# Single mutations in a nanobody against an AMP-binding enzyme C-terminal domain

The target is the AMP-binding enzyme C-terminal domain-containing protein, from Bacteria.

Target sequence: MQLQVVEHQEPEISRTRDYLQTIHGVLNADVWTSGDKILARVEVNDWSILSDTDLRMACKKKLGAKLTPSLIMIERIIGERQRSAA

Starting nanobody, numbered sequentially along the chain: EVQLQESGGGLVQAGGSLRLSCAASGSTISTYMMGWYRQAPGKQREVVAVISSRGNTGYVDSVKGRFTISRDNAKNTVYLQMNSLKPEDTAVYYCNVIYPRPGINGEWGKGTLVTVSS

Folding the sequences together gives this model.
């Protein structure tokens, strides 16, 4: 049986997702692994000037290099949007 | 159930360019986040670029500014434009669906070999 939305996540990368979601302008963050790398998809308000470099530097400072995503894809959300996990 | 065929690789000199293509069949990929991966001999396969269904992109630092991922949903195809190639870019390149879930990757194609000579 394939899981619905309860697929197991590594406990350490949940710290990355949780931290990203605390950053002003971030509406939602999804974090996962691909091989030994951490990837993230971050949704931000359209007024946000946050870059992937800004977010990665913040992660590195707060969580260390090991928990910093190798790649952050930023999606800018226009207007109201429901915040939800995928 | 999605079949992916990579093409466009070859031998190029450092500083050169290549454009890779990833043709999908069996299912439409327009609603999926897609990515390019590469695997050098003796290394793990690693993601280098991603593109969302809406066309937003992301890159690892080692290729940022040199590689451009794009998609043409009408052709069910994803591309990777690789400029300013370096010997460390030598690898077999693969495309696949990217899911924000652990353990879920689609079936891999055969890949396309890129060799960059100094």
């Amino acid at each position: 049986m394939q899981l619905q939305v309860v697929e197991h996540q590594e406990p350490e990368i949940s710290r990355t997702r949780d931290y990203l979601q605390t950053i002003h302008g971030v509406l939602n963050a999804d974090v996962w692994t691909s091989g030994d790398k951490i990837l993230a998809r971050v949704e931000v308000n359209d007024w946000s000037i946050l870059s992937d470099t800004d977010l990665r530097m913040a992660c590195k400072k707060k969580l260390g290099a090991k928990l910093t995503p190798s790649l952050i894809m930023i999606e800018r959300i226009i207007g109201e949007r429901q915040r939800s996990a995928a | 159930e999605v079949q992916l065929q990579e093409s466009g690789g070859g031998l190029v000199q450092a500083g050169g360019s290549l454009r890779l293509s990833c043709a999908a069949s069996g299912s439409t990929i327009s609603t999926y986040m897609m990515g390019w991966y590469r695997q050098a001999p003796g290394k793990q396969r690693e993601v280098v670029a991603v593109i969302s269904s809406r066309g937003n992109t992301g890159y690892v630092d080692s290729v940022k500014g040199r590689f451009t991922i794009s998609r043409d949903n009408a052709k069910n195809t994803v591309y990777l434009q690789m400029n300013s190639l370096k010997p460390e870019d030598t690898a077999v390149y693969y495309c696949n669906v990217i899911y924000p879930r652990p353990g879920i990757n689609g079936e891999w194609g055969k890949g396309t070999l890129v060799t960059v000579s100094s």

The structures were model-generated and the binding effects were predicted from those modelled interfaces; nothing here was measured.

## 1. Arg101Glu

This mutation reversed the charge at position 101 in CDR3. In the reference, here the starting nanobody, Arg101 made only slight contact with the target's Trp32, beside the binder's Pro100, which packed against the same tryptophan. The mutant came out behind in the prediction, so Arg101 stayed. Glu101 found no lasting contact with the target, and Pro100 lost its packing on Trp32. The weaker hold on that aromatic residue probably contributed to the result.

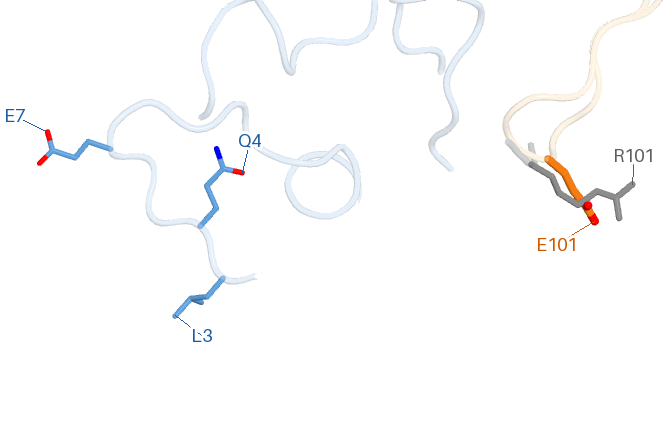
Close-up of Arg101Glu, with the old side chain in gray, the new one in orange and target residues Leu3, Gln4 and Glu7 in blue. Only one of the repeated predictions is pictured each time, with dashes for its possible hydrogen bonds; the discussion ignores those that don't recur across predictions.

## 2. Gly58Leu

Gly58 lies in CDR2, where it lightly touched the target's Leu71 and Met73. The mutation placed a branched hydrophobic side chain where there had been none. The modelled interface deteriorated sharply, and the reference was unchanged. No reliable placement of the mutant on the target emerged, so there are no new contacts to interpret. Leucine would seem to match the greasy neighbors, but its added bulk was probably too much for such a close approach.

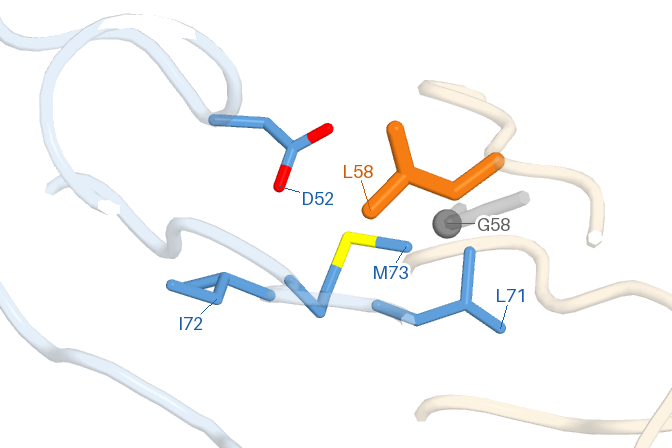
Close-up of Gly58Leu, with target residues Asp52, Leu71, Ile72 and Met73.

## 3. Met34Val

Met34 belongs to CDR1 but had no lasting contact with the target. The mutation exchanged it for the shorter, branched valine. This mutant was predicted to bind better and became the new reference, carrying Val34 forward. Val34 did not touch the target either. The visible change was elsewhere: the binder's Arg101 now formed a salt bridge with the target's Asp30. That pairing of opposite charges may account for the gain, though the contacts do not show how position 34 brought it about.

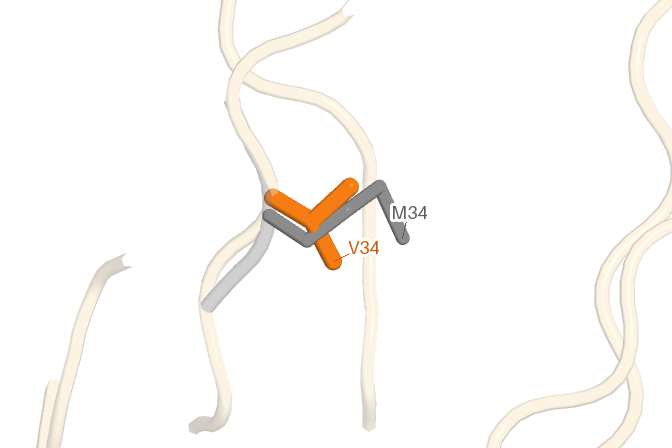
Close-up of Met34Val, where no target residue is close enough to be drawn.

## 4. Met33Phe

Met33, also in CDR1, packed against the target's Trp32, Arg41 and Met73. The mutation replaced its flexible chain with a rigid aromatic ring. Predicted affinity was lower, and Met33 was kept. Phe33 still packed on Arg41 and Met73 but no longer on Trp32. Although phenylalanine is also hydrophobic, its stiffer shape may have been less able to serve all three neighbors at once.

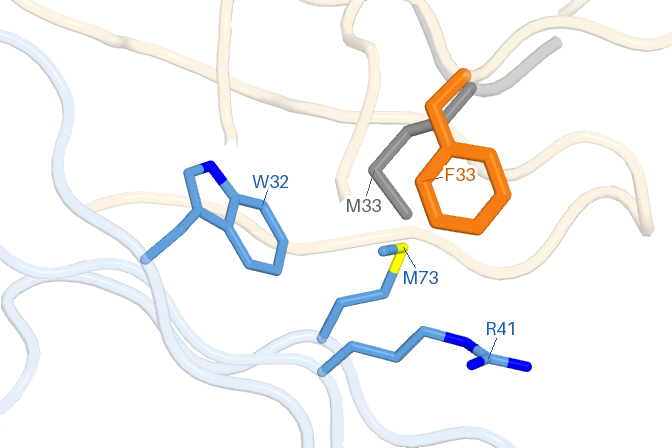
Close-up of Met33Phe, with target residues Trp32, Arg41 and Met73.

## 5. Arg54His

Arg54 sits in CDR2. In the current reference its positive charge lay close to the target's Arg83, an unfavorable pairing of like charges. The mutation substituted the smaller, more weakly basic histidine. The mutant fell far behind in the prediction and was not adopted. The model could not settle on a dependable arrangement for it. Easing a clash of like charges would not be expected to do harm, so the listed contacts leave this result unexplained.

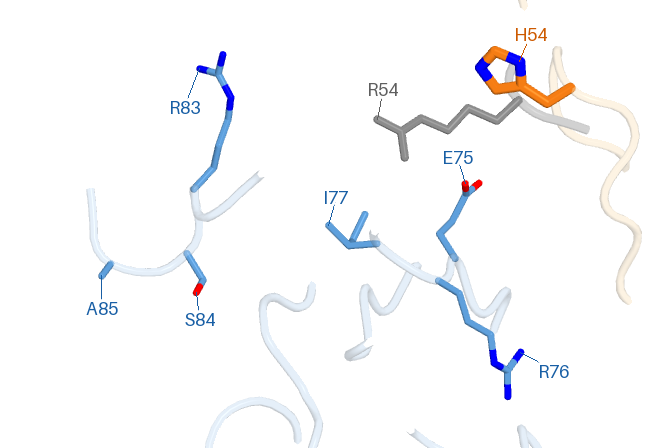
Close-up of Arg54His, with target residues Glu75, Arg76, Ile77, Arg83, Ser84 and Ala85.

## 6. Ile51Phe

Ile51 in CDR2 made marginal contact with the target's Met73. The mutation enlarged it to an aromatic ring. The modelled interaction got weaker, and isoleucine was retained. Phe51 touched Met73 no more firmly than before, while its surroundings rearranged. The binder's Gln44 side chain gained a hydrogen bond to the backbone of the target's Asp36, and Arg54 packed on Glu75. In exchange, Met33 lost Trp32 and Asn56 lost Glu75. The larger ring probably disturbed its neighbors, and the new contacts did not make up for it.

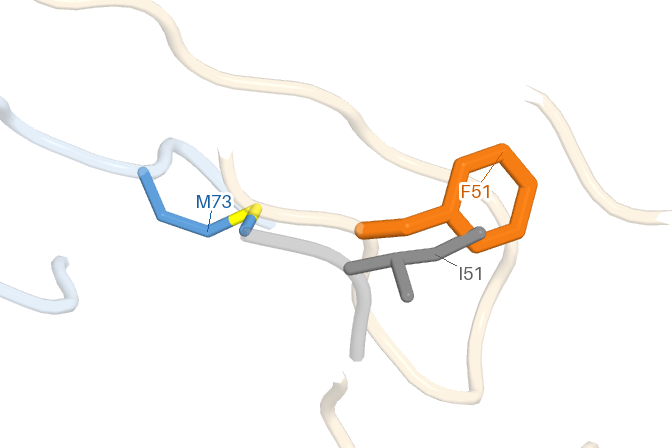
Close-up of Ile51Phe, with target residue Met73.

## 7. Arg101Ala

Since Val34 had entered the reference, Arg101 in CDR3 both packed against the target's Asp30 and formed a salt bridge with it. This mutation cut the side chain back to a single methyl group. The mutant was predicted to bind far worse, leaving the reference as it was. Ala101 made no lasting contact with the target. A short, uncharged residue cannot pair with an aspartate, and losing that attraction is the likeliest reason for the drop.

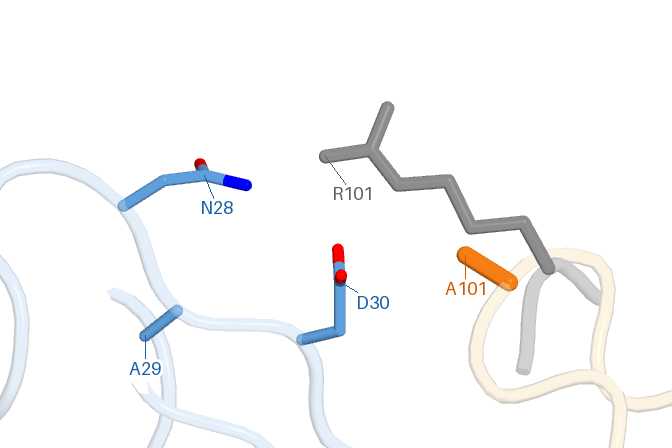
Close-up of Arg101Ala, with target residues Asn28, Ala29 and Asp30.

## 8. Met33Gly

Position 33 in CDR1 was varied again, this time by removing the side chain altogether. Met33 was still packed against the target's Trp32, Arg41 and Met73. The modelled interface suffered a large loss, and methionine remained in place. No trustworthy pose was obtained for the mutant. Glycine has no side chain with which to cover those three residues, which probably left a gap in the middle of the contact surface.

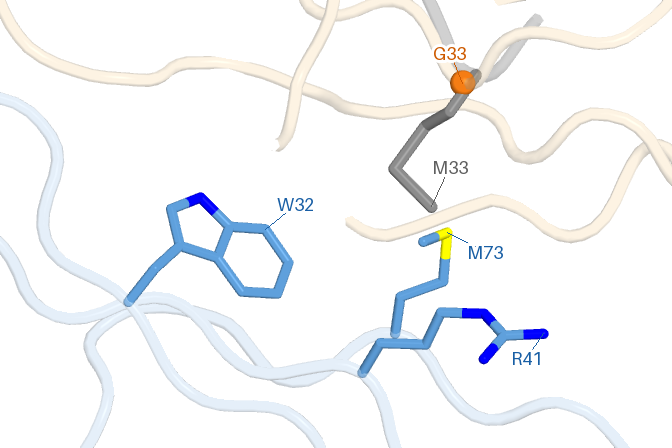
Close-up of Met33Gly, with target residues Trp32, Arg41 and Met73.

## 9. Asn56Ser

Asn56, in CDR2, packed against the target's Glu75. The mutation kept a polar residue but made it smaller. The mutant came out ahead in the prediction, and Ser56 joined Val34 in the new reference. Ser56 packed on both Glu75 and Met73. The compact side chain may have allowed a closer fit across this pair, one charged and one hydrophobic.

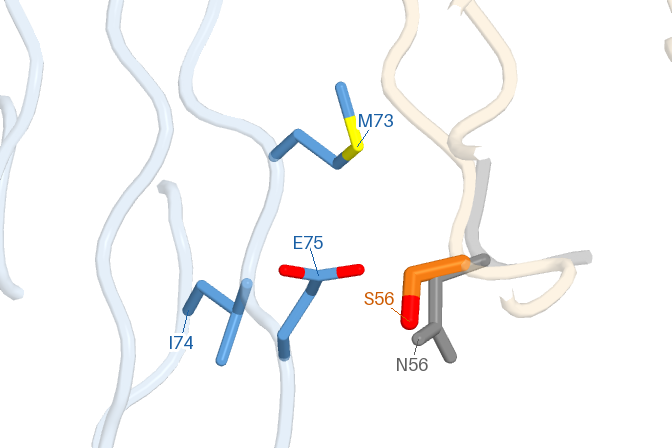
Close-up of Asn56Ser, with target residues Met73, Ile74 and Glu75.

## 10. Ser52Phe

Ser52 in CDR2 packed on the target's Met73 and hydrogen-bonded to Glu75. The mutation introduced a large aromatic side chain in its place. Predicted affinity was much lower, so serine stayed. The mutant had no reliably modelled position on the target. Phenylalanine might have suited Met73, but it is far bulkier than serine and its side chain cannot hydrogen-bond to Glu75, a plausible reason for the failure.

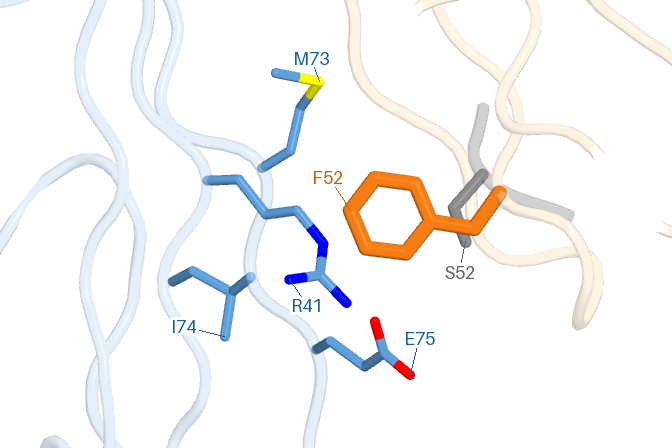
Close-up of Ser52Phe, with target residues Arg41, Met73, Ile74 and Glu75.

## 11. Arg54Phe

In this reference, CDR2 residue Arg54 only skimmed the target's Glu75 and Ile77. The mutation traded its long, charged chain for an aromatic ring. The mutant ranked behind the reference in predicted binding, and Arg54 was retained. Phe54 kept a slight contact with Glu75 and lost the one with Ile77. An uncharged ring offers no electrostatic attraction to a glutamate, which may explain the weaker result.

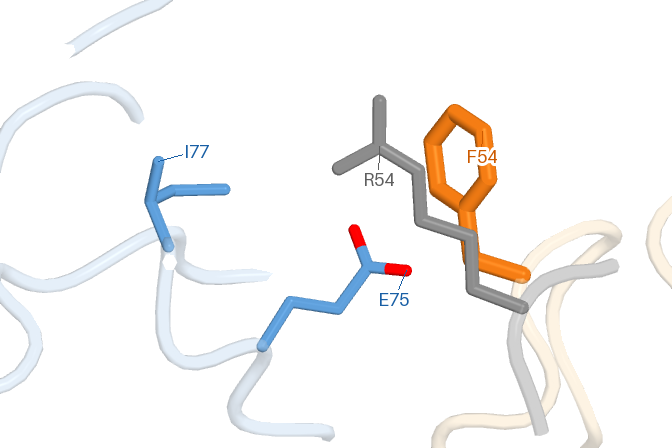
Close-up of Arg54Phe, with target residues Glu75 and Ile77.

## 12. Ser56Arg

Ser56, brought in by the earlier mutation in CDR2, packed against the target's Met73 and Glu75. Here it was replaced by a long, positively charged arginine. The modelled interaction became much weaker, and Ser56 was kept. No confident placement of the mutant could be modelled. A positive charge near Glu75 looks attractive on paper, so the size of the side chain is the more likely problem.

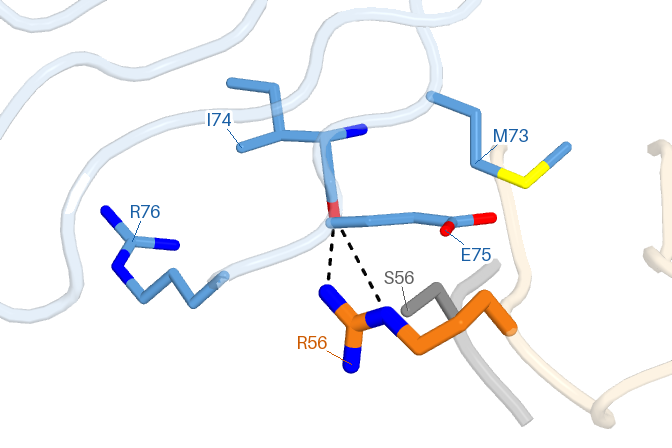
Close-up of Ser56Arg, with target residues Met73, Ile74, Glu75 and Arg76.

## 13. Gly58Phe

Gly58 in CDR2 lay lightly against the target's Leu71, Ile72 and Met73. This second mutation at the position added an aromatic ring. The mutant was predicted to bind far worse, and glycine stayed. Phe58 did pack on Met73, but the whole binder shifted on the target. Tyr37 gained a hydrogen bond to the target's Ser34, and Ile98 packed on Leu39. Meanwhile Ser52 lost its contacts with Met73 and Glu75, and Ser56 lost Met73. The ring was probably too large to fit without pushing the binder out of place.

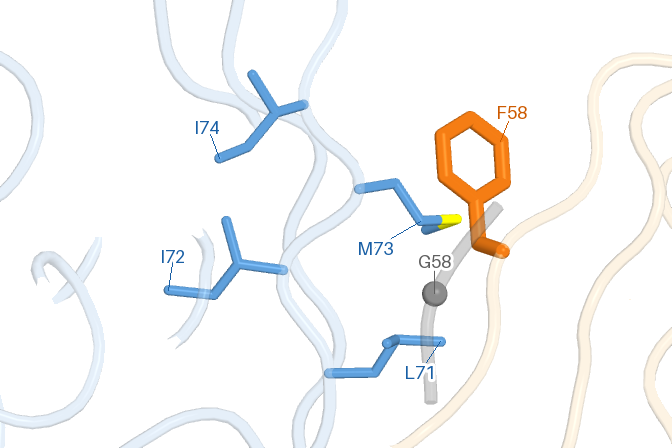
Close-up of Gly58Phe, with target residues Leu71, Ile72, Met73 and Ile74.

## 14. Val50Leu

Val50, at the start of CDR2, packed on the target's Leu71 and Met73. The mutation lengthened this hydrophobic side chain slightly. The modelled interface improved, and Leu50 entered the reference alongside Val34 and Ser56. Leu50 kept its packing on Leu71 and added Trp32, while its own contact with Met73 and that of Ser56 were lost. The extra length probably helped it reach the large tryptophan surface, a trade that the prediction favored.

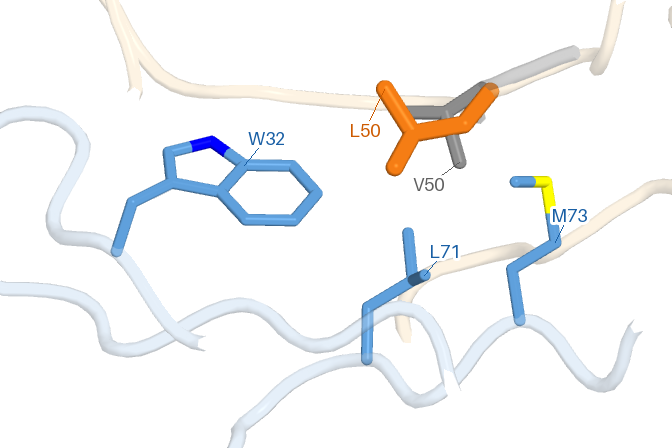
Close-up of Val50Leu, with target residues Trp32, Leu71 and Met73.

## 15. Tyr59Phe

Tyr59 in CDR2 brushed against the target's Ser70 and Leu71. The mutation removed only its hydroxyl group and kept the ring. Predicted binding was essentially unchanged, and the reference kept Tyr59. Phe59 still lightly touched Leu71 but not Ser70. The hydroxyl therefore seems to have contributed little at this edge of the interface.

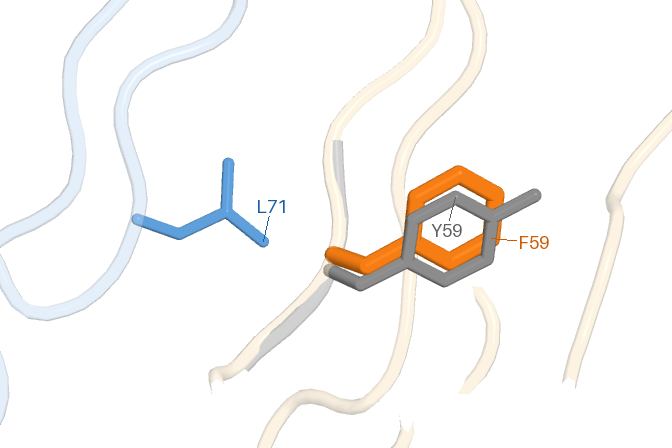
Close-up of Tyr59Phe, with target residue Leu71.

## 16. Arg54His, in the newer reference

The histidine mutation at position 54 was modelled again, now alongside Val34, Leu50 and Ser56. In this setting the side chain of Arg54 hydrogen-bonded to the backbone of the target's Arg76. The mutant was again predicted to bind worse, though not by the wide margin seen earlier, and arginine stayed. His54 packed on Glu75 but lacked the hydrogen bond to Arg76. Its shorter side chain may simply not have reached that far.

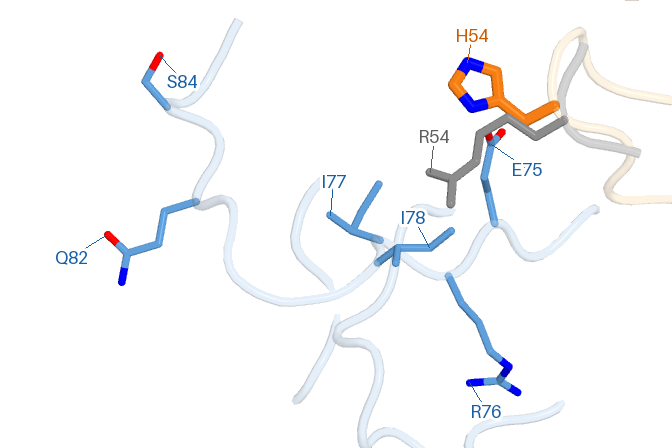
Close-up of Arg54His in the newer reference, with target residues Glu75, Arg76, Ile77, Ile78, Gln82 and Ser84.

## 17. Met33Asn

Met33 in CDR1 continued to pack against the target's Trp32, Arg41 and Met73. The mutation put a shorter, polar amide there. The modelled interface deteriorated severely, and methionine was kept. Asn33 made no lasting contact with the target, and the binder's Arg54 ended up near the like-charged Arg81. A polar side chain is a poor substitute for methionine beside Trp32 and Met73, which probably explains much of the loss.

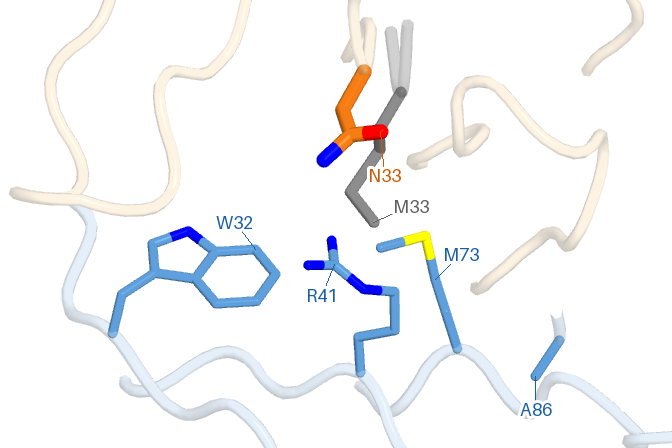
Close-up of Met33Asn, with target residues Trp32, Arg41, Met73 and Ala86.

## 18. Ser52Lys

Ser52 in CDR2 still packed on the target's Met73 and hydrogen-bonded to Glu75. The mutation installed a long, positively charged lysine. The mutant came out far behind in the prediction, and serine was retained. Its position on the target could not be modelled with confidence. Lysine could in principle attract Glu75, so its length, rather than its charge, was the likelier obstacle.

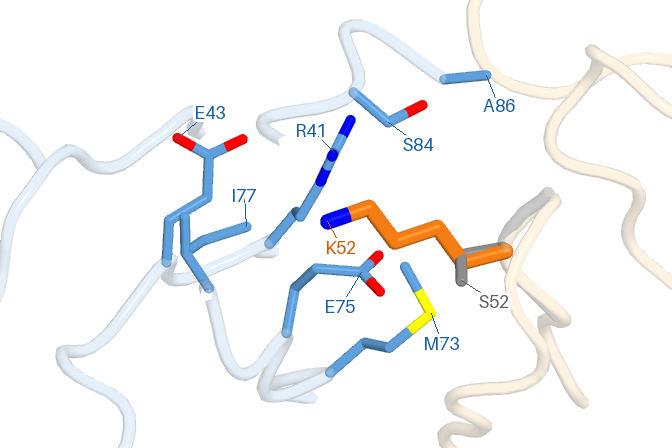
Close-up of Ser52Lys laid onto the earlier design's pose, with target residues Arg41, Glu43, Met73, Glu75, Ile77, Ser84 and Ala86.

## The best design

The best design was the reference set at Val50Leu. It combined Met34Val, Asn56Ser and Val50Leu, and its predicted binding was far better than that of the starting nanobody.

Final sequence: EVQLQESGGGLVQAGGSLRLSCAASGSTISTYMVGWYRQAPGKQREVVALISSRGSTGYVDSVKGRFTISRDNAKNTVYLQMNSLKPEDTAVYYCNVIYPRPGINGEWGKGTLVTVSS

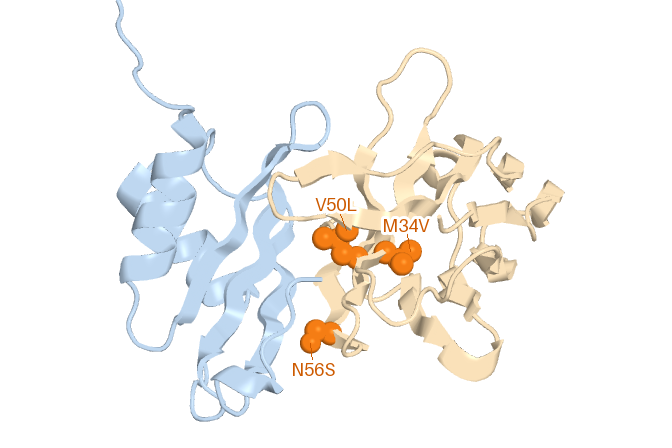
The whole final complex, with the target in pale blue, the binder in pale orange and the side chains that differ from the start as orange spheres.

## What this target wants from a binder

The predictions favor a hydrophobic center built around the target's Trp32, Leu71 and Met73. At position 33 they favor methionine: phenylalanine was worse, and glycine and asparagine far worse. At position 50, leucine was preferred to valine. Ile98 and Pro100 also pack on Trp32, Val47 on Leu39 and Val60 on Leu71, but none of these four was varied.

Where CDR2 runs close to the target, small residues are favored. Position 52 suits serine, which touches Met73 and hydrogen-bonds to Glu75; phenylalanine and lysine were both far worse. Position 56 favored serine over asparagine, and strongly over arginine. Position 58 should stay glycine, since leucine and phenylalanine both brought large losses. Phenylalanine at position 51 was also unfavorable. Position 59 accepted either tyrosine or phenylalanine.

Charge matters at the edges. Arginine at position 101 can pair with Asp30, and both glutamate and alanine were worse there, although glutamate was modelled before that salt bridge appeared. Arginine is also favored at position 54 over histidine and phenylalanine, but its contacts varied between references, so the reason is less certain. Asp61 with Arg56 and Lys64 with Asp52 form further salt bridges that look worth keeping, though neither was tested.

Valine at position 34 was favored without touching the target, a reminder that a residue behind the interface can matter even when its contacts do not say why. Above all, the predictions caution against adding bulk in CDR2 simply because a neighboring target residue is hydrophobic or oppositely charged.